# A minibinder against a DUF1934 domain-containing protein

The target is a DUF1934 domain-containing protein from Salinicoccus.

Target sequence: MNNIRAEYQVDQTVKMNDETKRYSQSVDVEVIERNDIYMRYVEQLDEHALDVILRVGDGFVKIQRRGVINMNFHFVEGEMTDTFYESPAGKHHLRIRTKSLEIGEQAIEIHYEVHDSGDKLGDYHYKIRKVG

Starting binder: MNEEEEVKFLFKQILKKFEERNLKKFKSKSFSEIIDEDFDGDEDDFEDFDFEELAREEGYPVTEEIRELLPERFPDFPRKLLLGLPFN

Backbone model:
């Protein structure tokens, strides 16, 4: 089974506490197709690198990040899902409300909210799009 | 180095070791091996990490200030990541 590598553009927007932060990066993505589509790339966050794996299935996306922080995000359109992250202080719980989930041949686009203990932290936008 | 600088230094060392541990686990396996081992993406595969033990192994005394300050800084860390702010 051959791995396909291609350049993608990752764009993310975080709206939290009346602030809006945007960042963009070009990443080299390794793609493996099974029953679902799996995508792996390295995300840069300041001086830290995160190993990212997406699992793209029918009506859902899962994003795993590993590195300076470990996170498991689960997106299902219109649903509130449990998400956990790990820091050196231990395991922590968040909830994700997926507002929209668009899965296309060339791009995946997710609009979501993050909640902590019933409180909404912010609005988030994640997009990964093939460049070439 | 005063206590605040010492805690800041130790915080960065703990984060560095935590990051190294996590990335090393993924370097040991190819992408296809990870997938073929029933990667779910939802499974709780987090291992217990003992930052006090790490501090002792690195030769830093685990003082009351360290026990009080370091755990409080780590919960703020995910909010900084979610906001796209640097880890300082």
């Amino acid at each position: 089974m051959n791995n396909i590598r291609a350049e993608y553009q990752v764009d993310q927007t975080v709206k939290m506490n009346d602030e809006t932060k945007r960042y963009s990066q070009s990443v080299d993505v390794e793609v493996i197709e099974r029953n679902d589509i799996y995508m792996r790339y390295v995300e840069q966050l300041d001086e830290h690198a995160l190993d990212v794996i997406l699992r793209v299935g029918d009506g859902f996306v899962k994003i795993q990040r590993r590195g300076v922080i470990n996170m498991n995000f689960h997106f299902v359109e219109g649903e509130m899902t449990d998400t956990f992250y790990e820091s050196p202080a231990g395991k922590h719980h968040l909830r994700i409300r997926t507002k929209s989930l668009e899965i296309g041949e060339q791009a995946i686009e997710i609009h979501y909210e993050v909640h902590d203990s019933g409180d909404k932290l912010g609005d988030y936008h994640y997009k990964i799009r093939k460049v070439g | 180095m005063n206590e605040e600088e010492e805690v800041k230094f130790l915080f960065k060392q703990i984060l560095k070791k935590f990051e190294e541990r996590n990335l090393k686990k993924f370097k040991s396996k190819s992408f296809s091996e990870i997938i073929d081992e029933d990667f779910d993406g939802d499974e709780d595969d987090f291992e217990d990490f003992d930052f006090e033990e790490l501090a002792r192994e690195e030769g830093y005394p685990v003082t009351e200030e360290i026990r009080e300050l370091l755990p409080e800084r780590f919960p703020d860390f995910p909010r900084k990541l979610l906001l796209g702010l640097p880890f300082n």

All structures and binding effects described here are computed predictions, not experimental measurements.

## The central loop and its surroundings

The first mutant swaps D to E at position 44 and F to L at position 49 in the binder's central loop, and F to S at position 74 in its fourth helix. D44 forms a salt bridge with target K91, both phenylalanines rest on target P88, and F74 also covers target A89.

The combination is expected to hurt, so the starting design remains the current lead. E44 and S74 make no lasting contact, L49 only grazes the target, and the binder shifts. Uncovering the target's proline loop may be responsible, though the lost salt bridge could also matter.

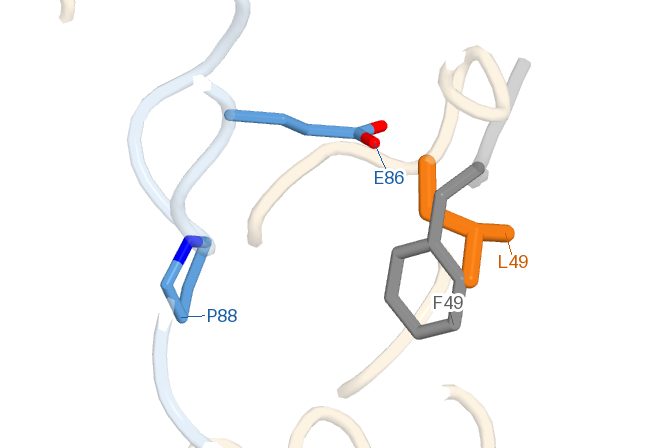
F to L at position 49 near target E86 and P88, with the old side chain gray, the new one orange and target residues blue. These views use one predicted model apiece and draw its polar contacts as dashes; a bond that most other predictions lack is treated as absent in the text.

Next come F to V at position 26 in the first helix, and D to T at position 40 and G to Y at position 41 in the loop. F26 lies against target D51 and R66, D40 pairs with target R55 and K62, and G41 hardly engages.

The mutant is predicted to be tolerated but is not kept. V26 retains target D51, while T40 and Y41 have no stable partner. The salt bridges of D40 seem dispensable here, perhaps because water competes well for such charges.

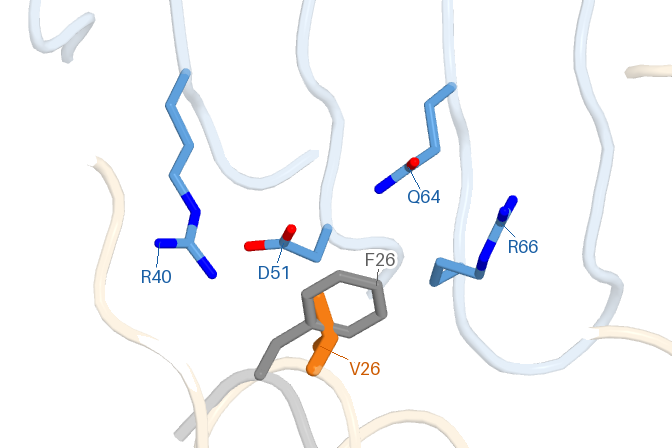
F to V at position 26, with target R40, D51, Q64 and R66.

In the third helix, F to V at position 51 replaces a ring that just brushes target P88. This is predicted to be tolerated, and the lead is unchanged. The valine loses touch with the target, but there is apparently little to lose.

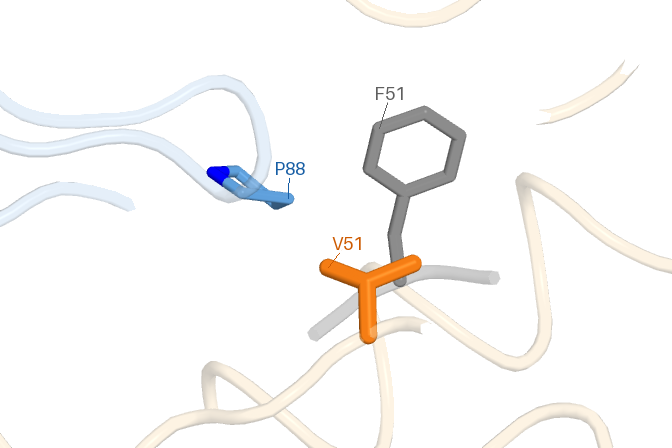
F to V at position 51, beside target P88.

## The fourth helix

P to A at position 78 alters a residue seated on target I69 and Y85. The swap is expected to help, and this mutant becomes the current lead. Alanine keeps the same partners, while binder F46, F51 and P75 gain contact with target M71, P88 and H92, respectively. Restoring the backbone NH that proline lacks may let the helix settle better.

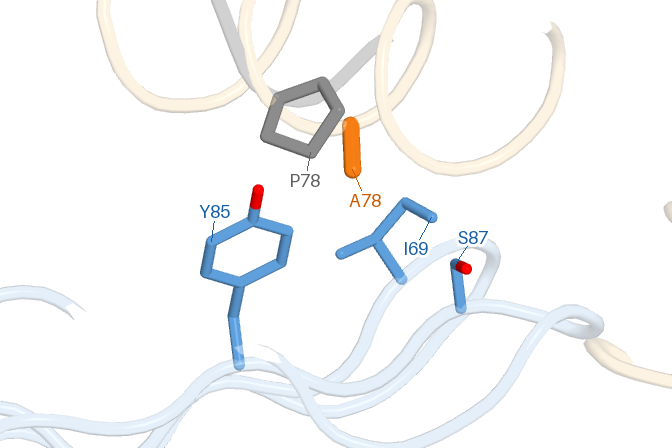
P to A at position 78, with target I69, Y85 and S87.

Earlier in the helix, P to Y at position 71 replaces a proline that scarcely reaches target A89. This is predicted to be advantageous and is carried forward. The tyrosine rests on that alanine, and binder R79 gains a salt bridge to target D116, although binder D44 loses its own to target K91. Longer reach, a more relaxed helix or both could explain the gain.

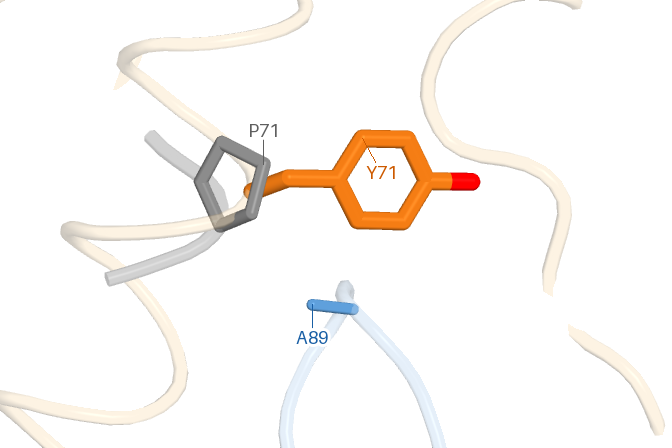
P to Y at position 71, beside target A89.

## The first helix and the loop aromatics

L to F at position 23 enlarges a first-helix residue that sits on target G67. The swap is expected to hurt and is dropped. The ring adds contact with target D51, but neighbouring binder N22 no longer nestles against target N70, so the bulk may disturb the local fit.

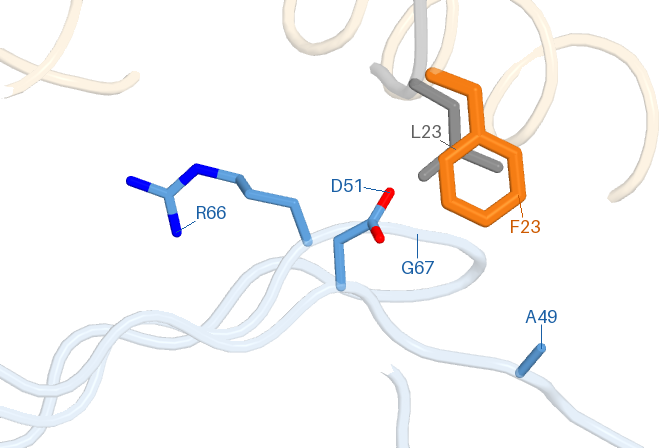
L to F at position 23, with target A49, D51, R66 and G67.

Another mutant combines F to Y at position 18, S to D at position 32 in the second helix, and L to F at position 83 in the fourth. F18 lies across target V68 and E86 to P88, and S32 skims target R34. L83 meets target V114 and L121, with a backbone hydrogen bond to target Y124.

The set is predicted to be severely damaging and is discarded. Yet Y18 adds hydrogen bonds to target N70 and E86, D32 pairs with target R34, and F83 reaches target F73 and L94. Burying a hydroxyl or fitting a larger ring may cost more than these contacts repay, but no swap can be singled out.

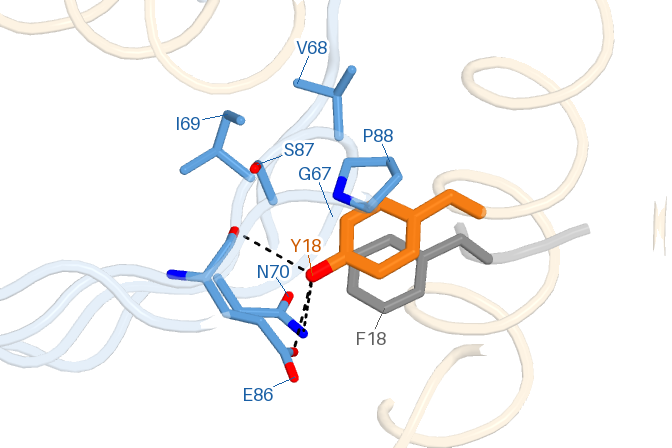
F to Y at position 18, with target V68, N70 and E86 to P88.

F to I at position 18 is then tried with E to Q at position 19 and, in the fourth helix, F to L at position 77. All the original residues touch target V68, with E19 also on target G67 and F77 on target H48 and I69.

This is expected to hurt badly, and the lead stands. Q19 keeps its partners, but I18 makes only glancing contact, L77 disengages, and binder I14 and L15 leave target P88. Losing the aromatic rings is the likeliest cause.

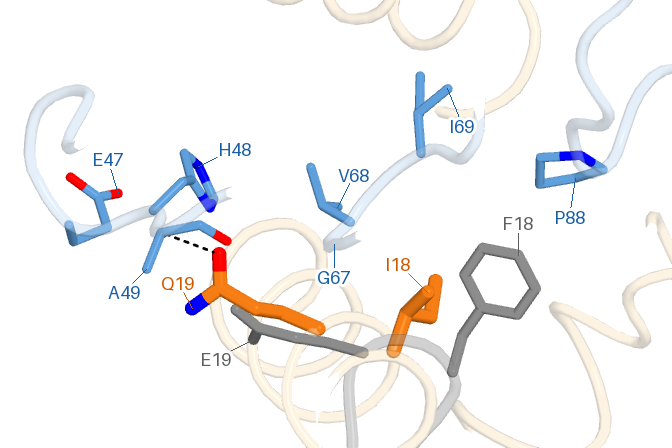
F to I at position 18 and E to Q at position 19, with target H48, G67, V68 and P88.

In the central loop, F to H at position 46 changes a ring surrounded by target N70, N72, F84, Y85, E86 and K91. The swap is predicted to be highly damaging and is rejected. Histidine holds none of these contacts. Despite its polar rim, the site seems to want a nonpolar ring, and the smaller imidazole is harder to strip of water.

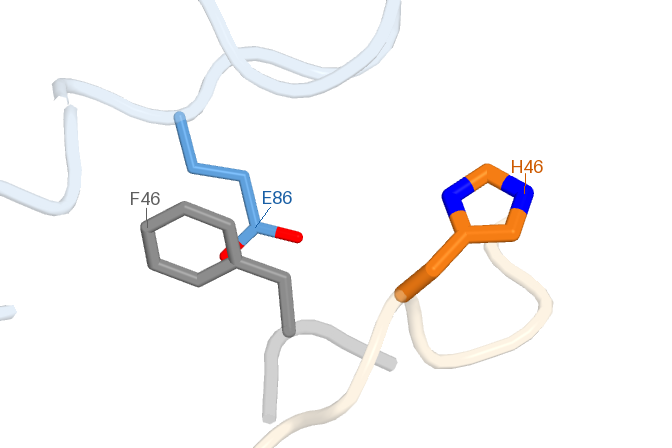
F to H at position 46 near target E86, with the old binder overlaid on the new pose.

F to L at position 49 now appears alone, replacing the ring on target P88. It is expected to hurt greatly and is not adopted. Leucine barely reaches the proline, and binder Y71 and P75 come off target A89. In this lead, the ring may help hold neighbouring segments around the target loop.

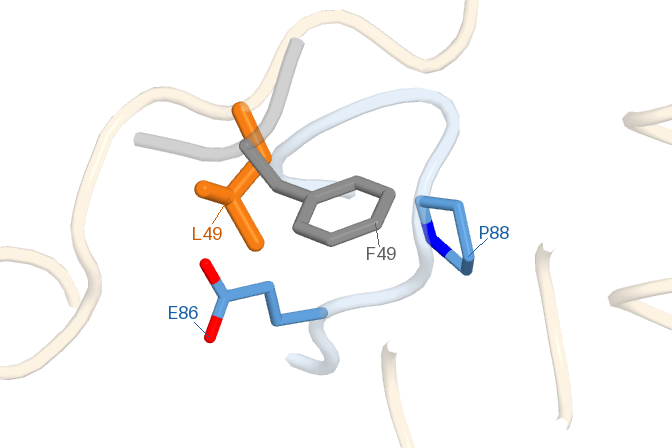
F to L at position 49 near target E86 and P88, with the old binder overlaid on the new pose.

## The helical faces and the tail

The next swaps are L to N at position 23, I to L at position 35 in the second helix, and A to E at position 78. Beforehand, L23 touches target G67, I35 target I32 and Y38, and A78 target I69 and Y85.

The mutant is predicted to be very damaging and is set aside. N23 nearly lets go, while L35 keeps its partners and adds target R34. E78 leaves target I69 and hydrogen-bonds to target S87 and H92. A charge may be costly on this largely nonpolar patch, although the other swaps could share the blame.

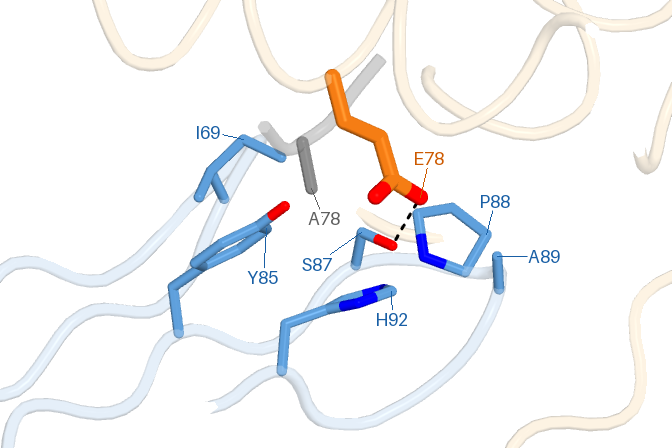
A to E at position 78, with target I69, Y85, S87 and H92.

L to S at position 15 in the first helix comes with Y to L at position 71 and L to Y at position 81 in the fourth. L15 spans target V68 and P88, Y71 covers target A89, and L81 meets target H48, I69 and M71.

Together they are expected to hurt, and none is kept. S15 loses contact, L71 still covers the alanine, and Y81 hydrogen-bonds to target E43 and R65. The new polar bonds plausibly fail to offset the hydrophobic contact lost at position 15.

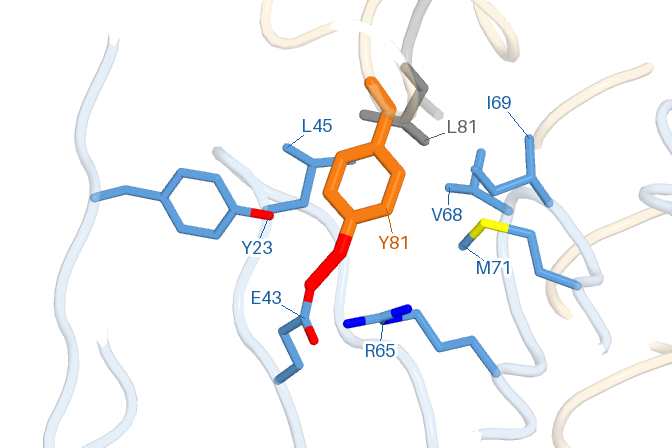
L to Y at position 81, with target E43, L45, R65, I69 and M71.

L to V at position 83 shortens the side chain lying on target V114 and L121. It is predicted to be tolerated, without displacing the lead. Valine settles against target M16 and Y124 instead, suggesting that this patch can seat an aliphatic group in more than one way.

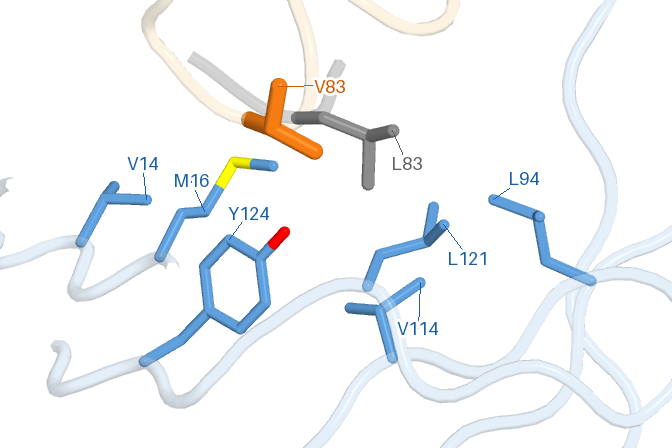
L to V at position 83, with target M16, V114, L121 and Y124.

In the tail, G to N at position 84 adds a side chain where glycine only skirts target K21 and Y23. The effect is expected to be neutral, and glycine stays. N84 leans on target Y23 and bonds to it through the backbone, but these contacts bring no evident benefit.

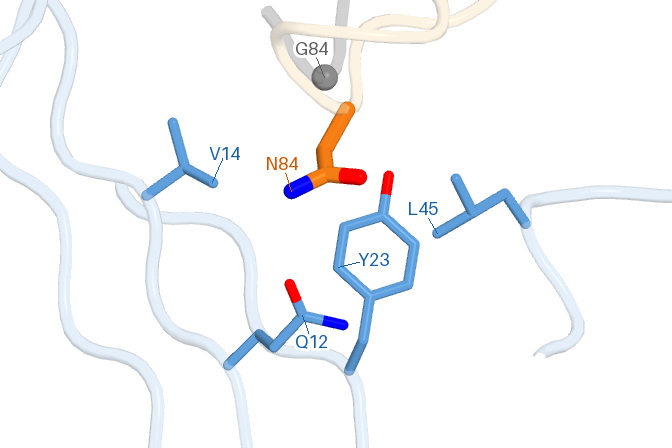
G to N at position 84, with target Q12, V14, Y23 and L45.

## The target's loops and adjoining sheet

I to L at position 14 moves a branch point in a first-helix residue resting on target P88. The swap is predicted to be strongly damaging, so isoleucine stays. Leucine only grazes the proline, and binder P75 loses target A89 and H92. Since both side chains are hydrophobic and equal in size, shape is probably what matters.

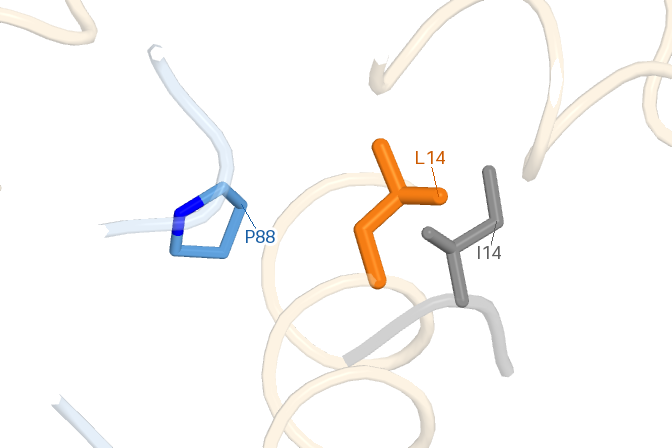
I to L at position 14, beside target P88.

F to M at position 26 is combined with S to D at position 32 and, in the fourth helix, L to V at position 82. In the current lead, F26 touches target I53 and R66, S32 skims target R34, and L82 meets target M71, F73, Y85 and L94.

This mutant is predicted to be advantageous, and all three swaps are carried forward. M26 keeps its partners and adds target D51 and a backbone hydrogen bond to target R40. D32 forms a salt bridge with target R34, while V82 retains only target M71 and Y85. Methionine's flexibility and the new charge pair are plausible contributors, but neither is tested alone.

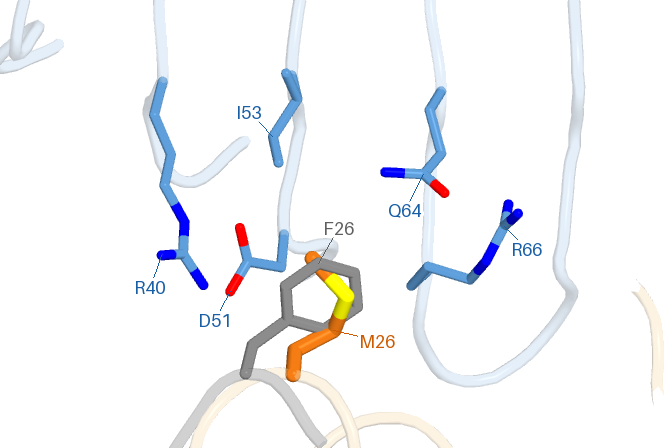
F to M at position 26, with target R40, D51, I53 and R66.

N to T at position 22 replaces a first-helix amide that hydrogen-bonds to target N70 and the backbone of target G67. It is expected to hurt severely and is dropped. Threonine keeps the backbone bond but loses target N70, and binder I14 and L15 slip off target P88. Asparagine may set the helix's position by bridging both partners.

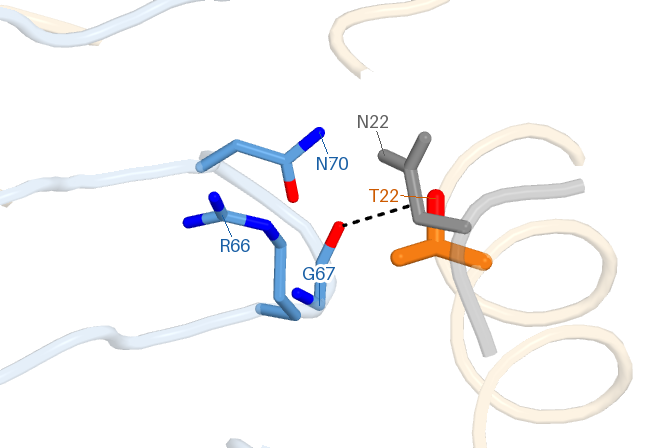
N to T at position 22, with target R66, G67 and N70.

F to L at position 49 returns, alongside E to D at position 53 in the third helix and P to K at position 75 in the fourth. F49 sits on target P88, E53 has no regular partner, and P75 touches target A89 and H92.

The combination is predicted to be tolerated and is not retained. L49 again makes slight contact, D53 stays free, and K75 keeps only target H92. The contacts do not explain why leucine is acceptable now; the accompanying swaps or the altered lead may compensate.

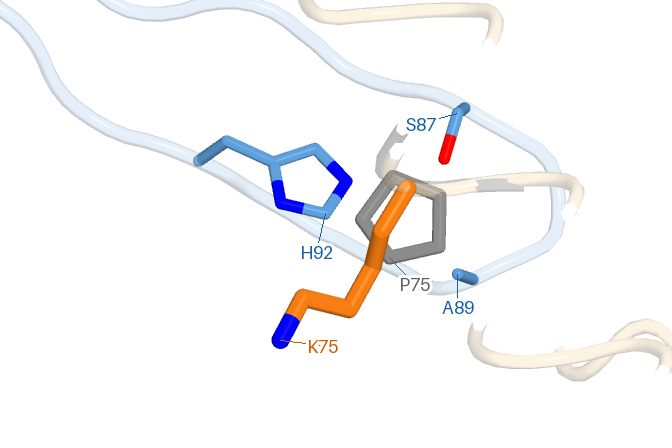
P to K at position 75, with target S87, A89 and H92.

In the second helix, F to H at position 31 and I to N at position 34 are joined by F to M at position 74 in the fourth. F31 spreads over target E30, I32, Y38, M39, R40 and I53. I34 also touches target I53, and F74 covers target P88 and A89.

The mutant is predicted to be damaging, and the lead holds. H31 merely brushes target R40 and N34 detaches, whereas M74 keeps its partners. Placing polar groups on the sheet's hydrophobic patch is the probable cause.

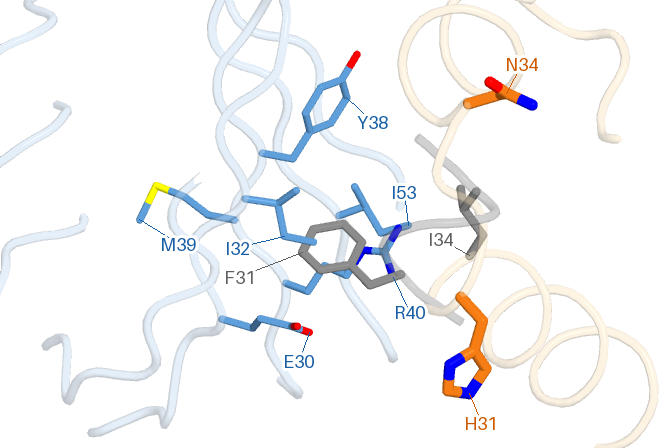
F to H at position 31 and I to N at position 34, with target I32, Y38, R40 and I53.

## The interface as a whole

The best design carries F to M at position 26, S to D at position 32, P to Y at position 71, P to A at position 78 and L to V at position 82. It is predicted to be far better than the start, and its interface is modelled with confidence.

Final binder: MNEEEEVKFLFKQILKKFEERNLKKMKSKSFDEIIDEDFDGDEDDFEDFDFEELAREEGYPVTEEIRELLYERFPDFARKLVLGLPFN

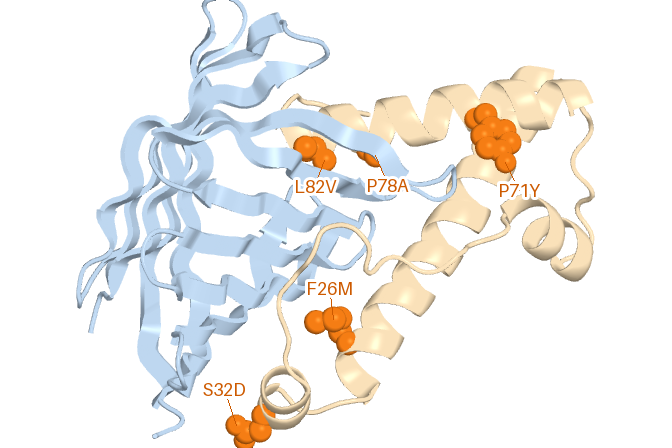
The final complex, with the target pale blue, the binder pale orange and the changed side chains as orange spheres.

The predictions favor close hydrophobic cover over the target loops bearing V68 and P88. On the binder, that means isoleucine at 14 and, judging from combined swaps, leucine at 15, phenylalanines at 18 and 77, and a nonpolar residue at 74. Phenylalanine is the safer choice at 49, though its importance depends on context. Single swaps argue strongly for phenylalanine at 46 and for asparagine at 22, bridging target G67 and N70.

Along the binder's fourth helix, the predictions prefer tyrosine at 71 and alanine at 78 to proline, and accept leucine or valine at 83. Against the target sheet, they appear to favor hydrophobic residues at binder positions 31 and 34, with methionine at 26, aspartate at 32 and valine at 82 supported only as a group. Binder positions 40, 41, 51 and 84 look more forgiving. The things to avoid are extra bulk at 23, polar replacements on nonpolar patches, and new hydrogen bonds that come at the expense of a snug fit.